Fitting a nanobody to a lipocalin-like protein

A lysine stands out from a stretch of beta strands rich in glycine and alanine, its long hydrocarbon stem tipped with a positive charge. It marks the site we are studying on our target, a lipocalin-like domain-containing protein from Mesorhizobium. The binder is a nanobody of 122 residues, with binding loops called CDR1, CDR2 and CDR3.

Target sequence: MPPGEDVPAKYVAFSGIWGGQLDGMYDGKLAVLTITRGGNVTATYAWGDVADNKPGVADGEGKIFGNTLKLRRLPNGADVSAVIQADGTLAVTYGLADRTYTGTFTKQ

Starting binder: EVKLVESGGGLVQPGGSLRLSCAASGFSIILLDLAWYRQTPGKQRDLVADISDSGRTNYGDSVKGRFTISRDNTKNTVYLQMNSLKPEDTAVYYCTADLTFKSSGYPQYSSWGQGTQVTVSS

Every structure and outcome here is computed, and none has been confirmed by experiment. Numbering runs sequentially along each chain and follows no antibody scheme. Each trial changes the template, meaning the best binder so far, and is judged against it.

The binder's Ile30, in CDR1, rests on target Ile17, Ala31 and Leu33, while its Thr100, in CDR3, makes a backbone hydrogen bond to that target lysine, Lys29. Does I30F+T100W reduce affinity?

Prediction: Yes, affinity is expected to fall. Trp100 keeps the bond, but Phe30 touches only target Leu33. A flat ring may fit this hydrophobic patch less well than a branched chain, though either change could be responsible.

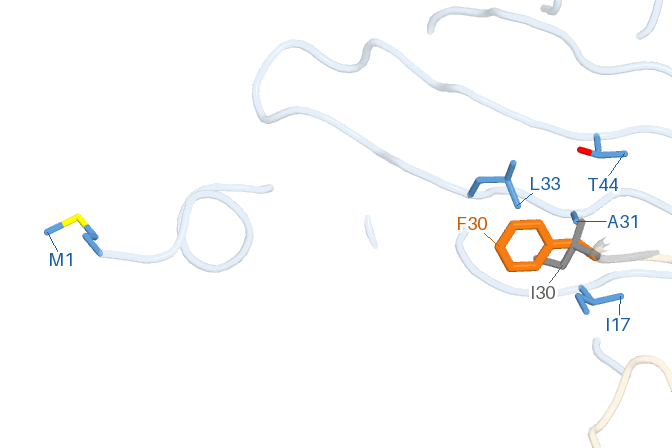
I30F near target Ile17, Ala31 and Leu33, with the old side chain gray, the new one orange and target residues blue. Only one of the repeated predictions is pictured each time, with dashes for its possible hydrogen bonds; the description keeps to bonds found in a majority of the models.

In CDR1, Leu32 grazes target Val57, and Leu34 has no lasting contact with the target. Would L32N+L34A hurt how the binder sticks?

Prediction: Yes, it is predicted to hurt badly. No reliable arrangement of the complex emerges. These leucines may support the loop's shape, but we cannot separate their roles.

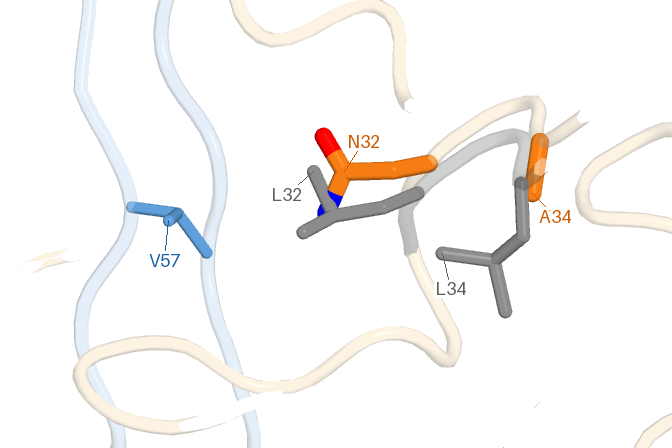
L32N+L34A with target Val57.

Ser103 in CDR3 hydrogen-bonds to target Asp27. With S103Y, is binding increased, decreased or unchanged?

Prediction: About unchanged. Tyr103 gives up the bond and lies against target Gln21, perhaps an even trade. The template keeps serine.

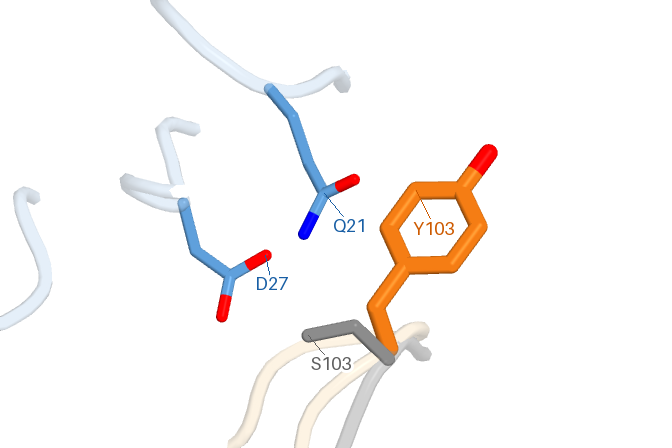
S103Y with target Gln21 and Asp27.

Phe27 in CDR1 touches target Val57 and Ala58. Phe101 in CDR3 covers target Asp27, Gly28, Lys29, Ala46, Trp47 and Gly48. Is F27I+F101V likely to make the binder stickier?

Prediction: No, likely unchanged, and the template stays. Ile27 keeps both neighbours, and Val101 keeps all but Lys29, which also loses its bond to binder Thr100. Smaller hydrophobic side chains appear adequate here, at least as a pair.

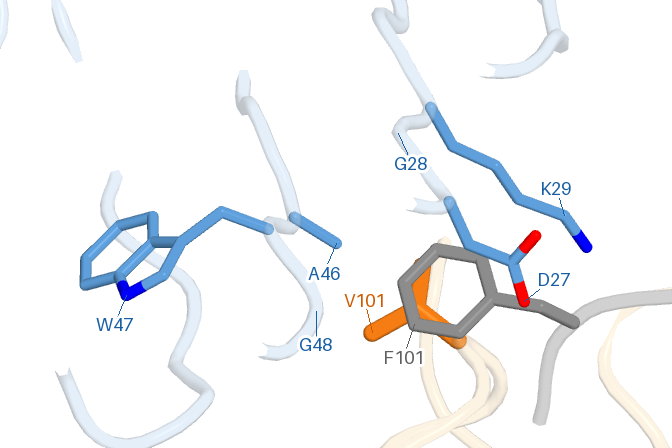
F101V with target Asp27 to Lys29 and Ala46 to Gly48.

Leu31 in CDR1 lies across two target strands, Lys29 to Ala31 and Thr44 to Ala46, and its backbone hydrogen-bonds to Lys29. Does L31F reduce affinity?

Prediction: Yes, modelled affinity drops. Phe31 reaches target Ile17 but loses Tyr45 and the bond, while binder Ile30 leaves target Leu33. The ring is probably too bulky to let the loop settle as before.

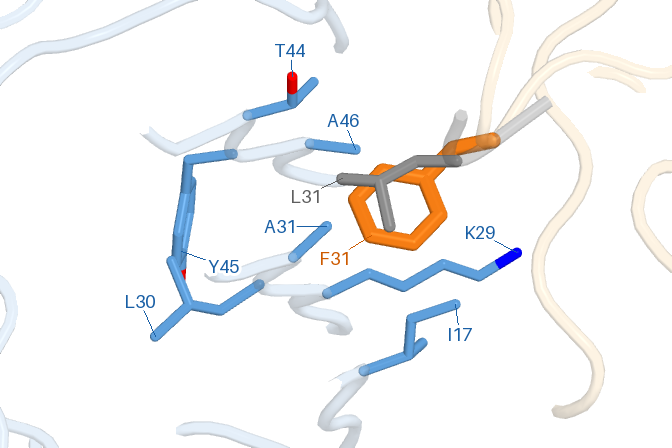
L31F among target Ile17, Lys29 to Ala31 and Thr44 to Ala46.

Ser28 in CDR1 holds target Asp59 through a backbone hydrogen bond. Would S28T hurt binding?

Prediction: No, it should actually help. Thr28 keeps that bond, adds a side-chain bond to Asp59 and touches target Thr44, while binder Leu32 settles onto target Val57. In this setting, threonine's branching may help aim the hydroxyl at the carboxylate. S28T enters the template.

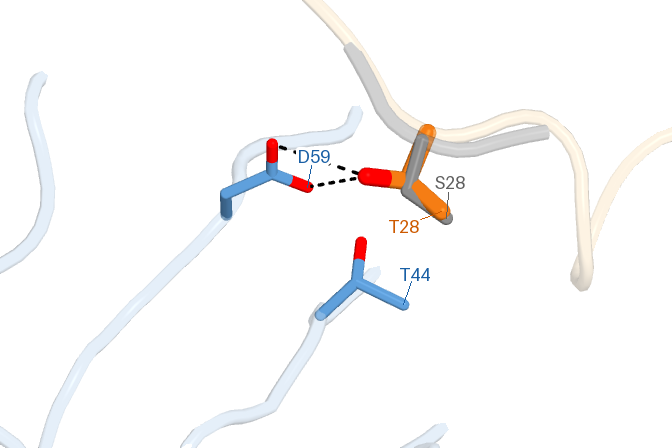
S28T with target Thr44 and Asp59.

Binder Leu31 still spans its two strands, and Tyr109 in CDR3 brushes target Pro55 and Val57. How would you classify binding after L31F+Y109W: increased, decreased or unchanged?

Prediction: Decreased. Trp109 lies on target Pro55, Gly56 and Val57, but Phe31 again loses target Tyr45 and the Lys29 bond, and binder Thr28 loses its side-chain bond to target Asp59. The new contacts apparently fail to offset L31F, which was unfavorable alone.

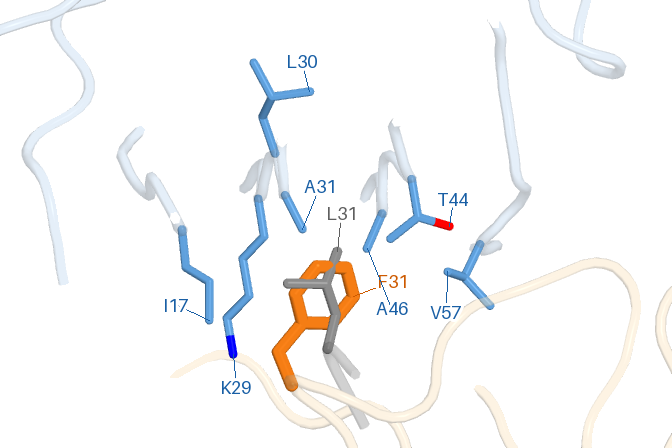
L31F with target Lys29, Ala31, Thr44, Ala46 and Val57.

Asp98 in CDR3 has no regular partner on the target. Is D98N likely to make the binder stickier?

Prediction: No, likely much the same, so it is not adopted. Asn98 also finds no partner. Binder Leu31 loses its backbone bond to target Lys29, suggesting that neither this bond nor the charge at position 98 matters much.

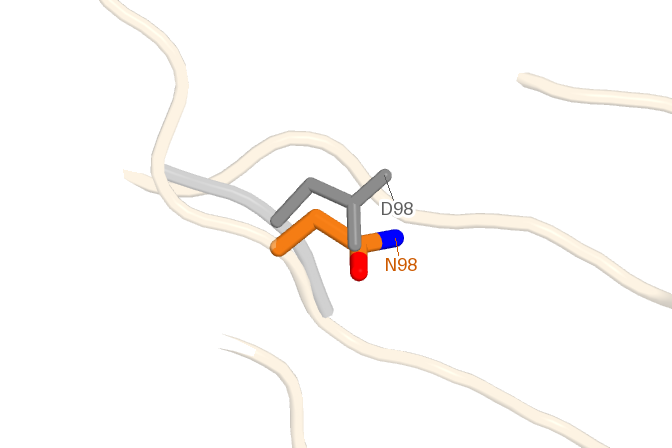
D98N, with no target residue near enough to draw.

The binder's Leu32 now rests against target Val57. Does L32F reduce affinity?

Prediction: Yes, computed affinity falls sharply. The binder cannot be placed with confidence, so there are no contacts to explain why. A rigid ring may not fit where leucine does.

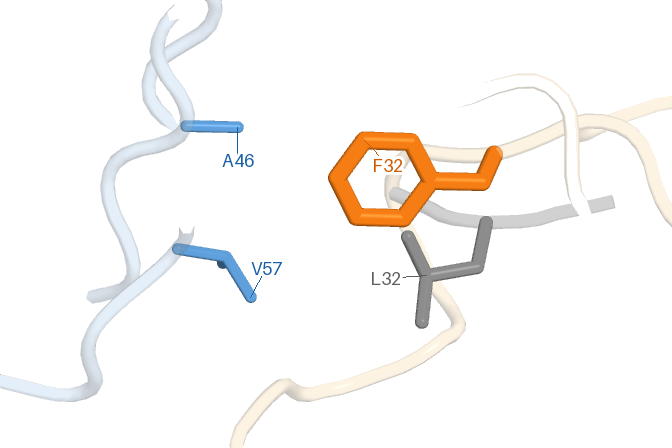
L32F with target Ala46 and Val57.

Binder Thr28 touches target Thr44 and bonds to Asp59, while binder Phe101 covers the patch around target Gly28 and Trp47. Would T28K+F101Y hurt how the binder sticks?

Prediction: Yes, it should hurt a great deal. Lys28 forms a salt bridge with target Asp59 and touches Leu33, and Tyr101 bonds to the backbone of target Ala46 but leaves Gly28. Losing threonine's bonds or burying a hydroxyl could each outweigh these attractive-looking contacts.

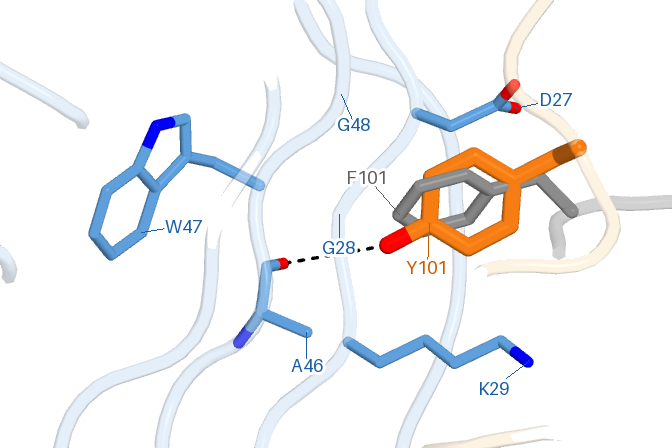
F101Y with target Asp27 to Lys29 and Ala46 to Gly48.

The backbone of binder Thr100 hydrogen-bonds to target Lys29. Is T100P likely to make the binder stickier?

Prediction: Yes, likely stickier. Pro100 nestles against Lys29, and binder Leu99 shifts from target Ala46 to Pro55 and Val57. Backbone bonds from binder positions 28, 31 and 100 disappear, but proline may more than repay them by stiffening CDR3 and meeting the lysine's stem. T100P joins S28T in the template.

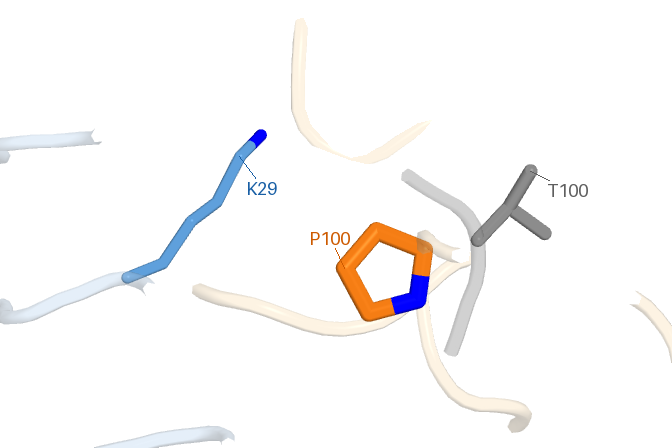
T100P with target Lys29.

Binder Asp98 still lacks a partner, and binder Tyr109 only skims target Val57. Does D98N+Y109L reduce affinity?

Prediction: No, affinity is expected to rise. Asn98 stays clear of the target and Leu109 just grazes its Gly56 and Val57, but binder Tyr106 gains contact with target Gly48 and Asp49, and binder Thr28 regains its backbone bond. The benefit looks indirect. D98N was neutral earlier, but on a different template, so credit stays with the pair, and both are carried forward.

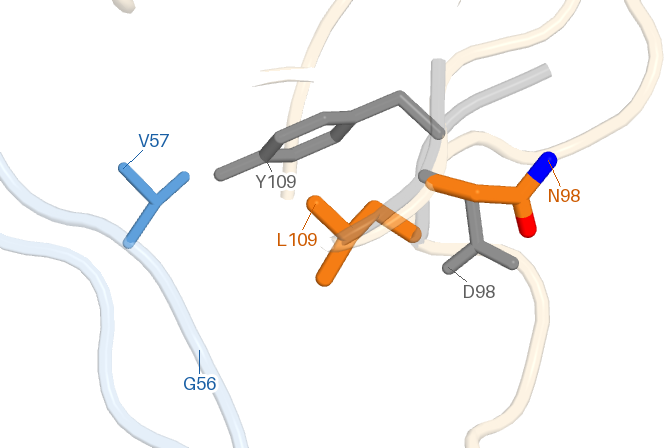
D98N+Y109L near target Gly56 and Val57, with the old binder laid onto the new pose.

Ser52 in CDR2 makes no persistent contact, although its neighbour Asp53 forms a salt bridge with target Lys29. Does S52T leave binding increased, decreased or unchanged?

Prediction: Essentially unchanged. Thr52 also stays off the target, so its extra methyl presumably has nothing to meet. Serine remains.

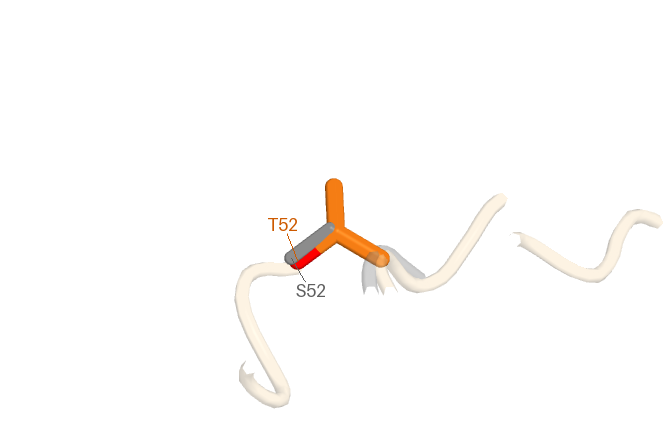
S52T, with no target residue close enough to show.

Binder Leu31 contacts target Lys29 to Ala31 and Thr44 to Ala46. Is L31I likely to make the binder stickier?

Prediction: No, likely unchanged. Ile31 trades target Leu30 and Ala31 for Ile17, suggesting that the spot accepts either aliphatic shape of this size. The template keeps leucine.

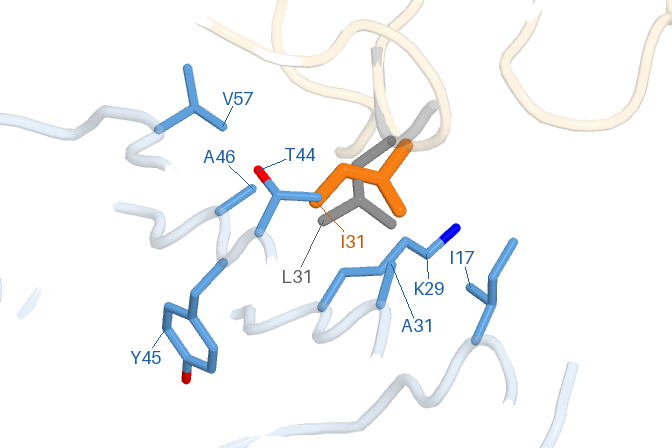
L31I with target Ile17, Lys29, Ala31 and Thr44 to Ala46.

Binder Pro100 leans on target Lys29. Does reversing that change with P100T reduce affinity?

Prediction: Yes, predicted affinity drops steeply. The backbone bonds from binder positions 31 and 100 to Lys29 return, yet packing is lost at target Thr44, Pro55 and Val57. The fit that proline supports seems worth more than those bonds, and proline stays.

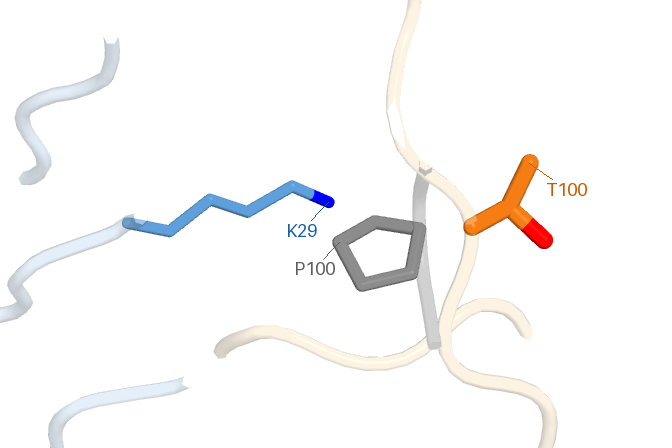
P100T with target Lys29.

Binder Thr28 engages target Thr44 and Asp59, while Ser110 in CDR3 has no stable contact. Would T28S+S110G hurt binding?

Prediction: No, likely no real effect. Ser28 now makes the same contacts as threonine, and Gly110 makes none. In this setting the hydroxyl appears sufficient without the methyl. The template is left as it is.

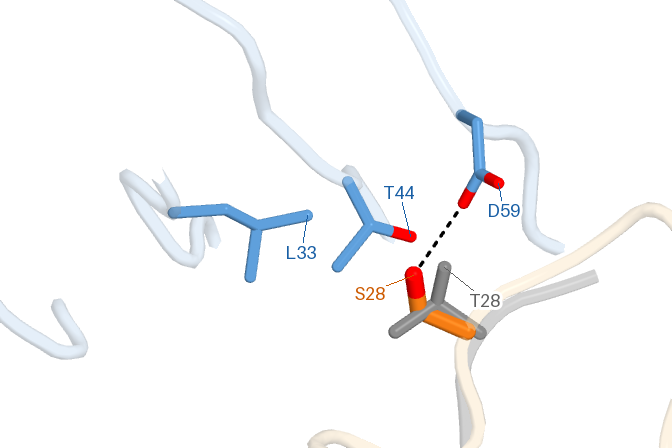
T28S with target Leu33, Thr44 and Asp59.

Binder Phe101 spans target Asp27 to Lys29 and Ala46 to Gly48. Where would you place binding after F101N: increased, decreased or unchanged?

Prediction: Greatly decreased. Asn101 keeps no lasting contact, and binder Tyr106 loses its packing on target Gly48, Asp49 and Pro55. A polar amide probably prefers water to this glycine and alanine surface, unsettling the nearby loop too.

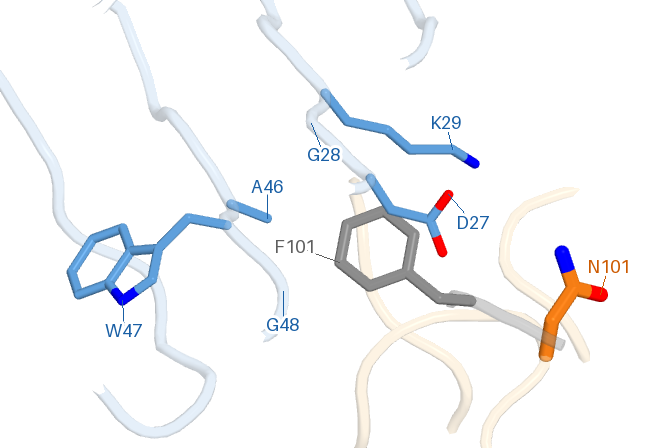
F101N with target Asp27 to Lys29 and Ala46 to Gly48.

Binder Leu31 sits on the strands carrying target Ala31 and Ala46. Is L31W likely to make the binder stickier?

Prediction: No, likely far less sticky. No trustworthy pose is found. With isoleucine tolerated and phenylalanine unfavorable, the simplest inference is that there is too little room for large rings.

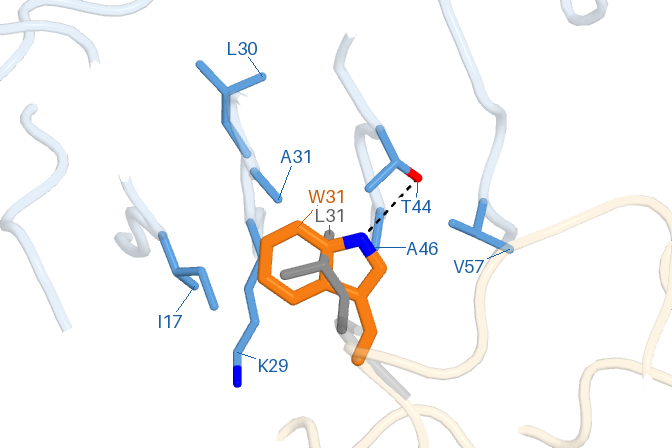
L31W with target Ile17, Lys29, Ala31, Thr44 and Ala46.

The ring of binder Phe101 covers target Gly28, Ala46 and their neighbours. Does F101T reduce affinity?

Prediction: Yes, a large loss is expected. Thr101 fails to hold the patch, although binder Leu99 picks up target Ala46. Similarly shaped valine was tolerated alongside F27I in the starting binder, so polarity is a likelier cause than size.

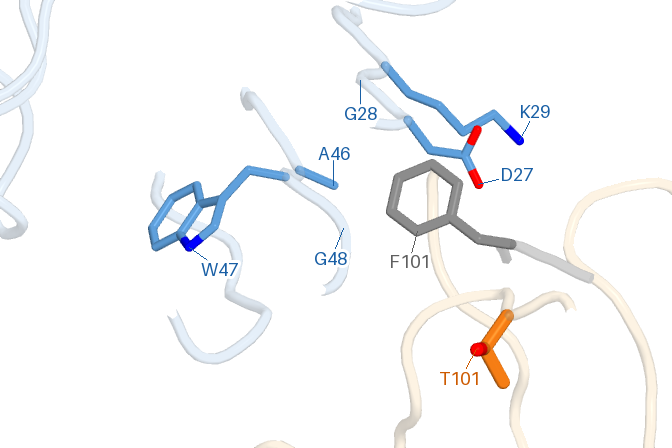
F101T with target Asp27 to Lys29 and Ala46 to Gly48.

The best design overall carries S28T+D98N+T100P+Y109L. It is predicted to bind far better than the starting binder, and its interface is modelled with confidence.

Final binder: EVKLVESGGGLVQPGGSLRLSCAASGFTIILLDLAWYRQTPGKQRDLVADISDSGRTNYGDSVKGRFTISRDNTKNTVYLQMNSLKPEDTAVYYCTANLPFKSSGYPQLSSWGQGTQVTVSS

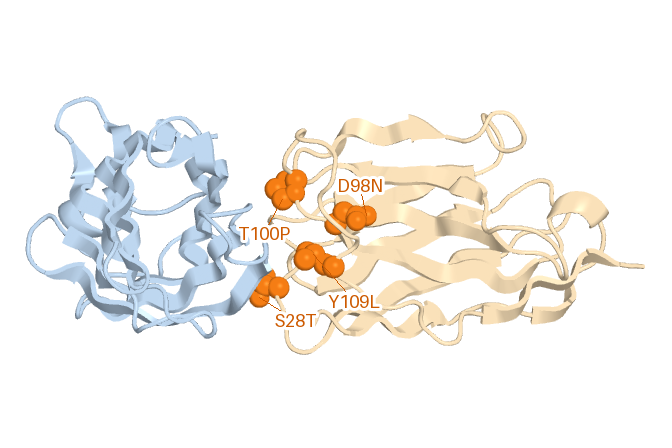
The whole final complex, with the target pale blue, the binder pale orange and side chains that differ from the start as orange spheres.

What, then, does this target want? The predictions favor two hydrophobic anchors on its strands: leucine or isoleucine at binder position 31, and phenylalanine, or possibly valine, at 101. In CDR1 they also favor a small hydroxyl side chain at 28 for target Asp59, with Ile30 retained for target Ile17 and Leu33, and Leu32 for target Val57. Target Lys29 is best met by proline at binder position 100, alongside the salt bridge from binder Asp53, which no trial varies. In CDR3, Asn98 and Leu109 are favored together, perhaps because they let Tyr106 settle on the target's Gly48 and Asp49 loop.

The predictions argue against aromatic rings at binder positions 31 and 32, small polar side chains at 101, and removing Leu32 and Leu34 together. On this surface, they tend to favor snug nonpolar packing over hydrogen bonds gained at its expense.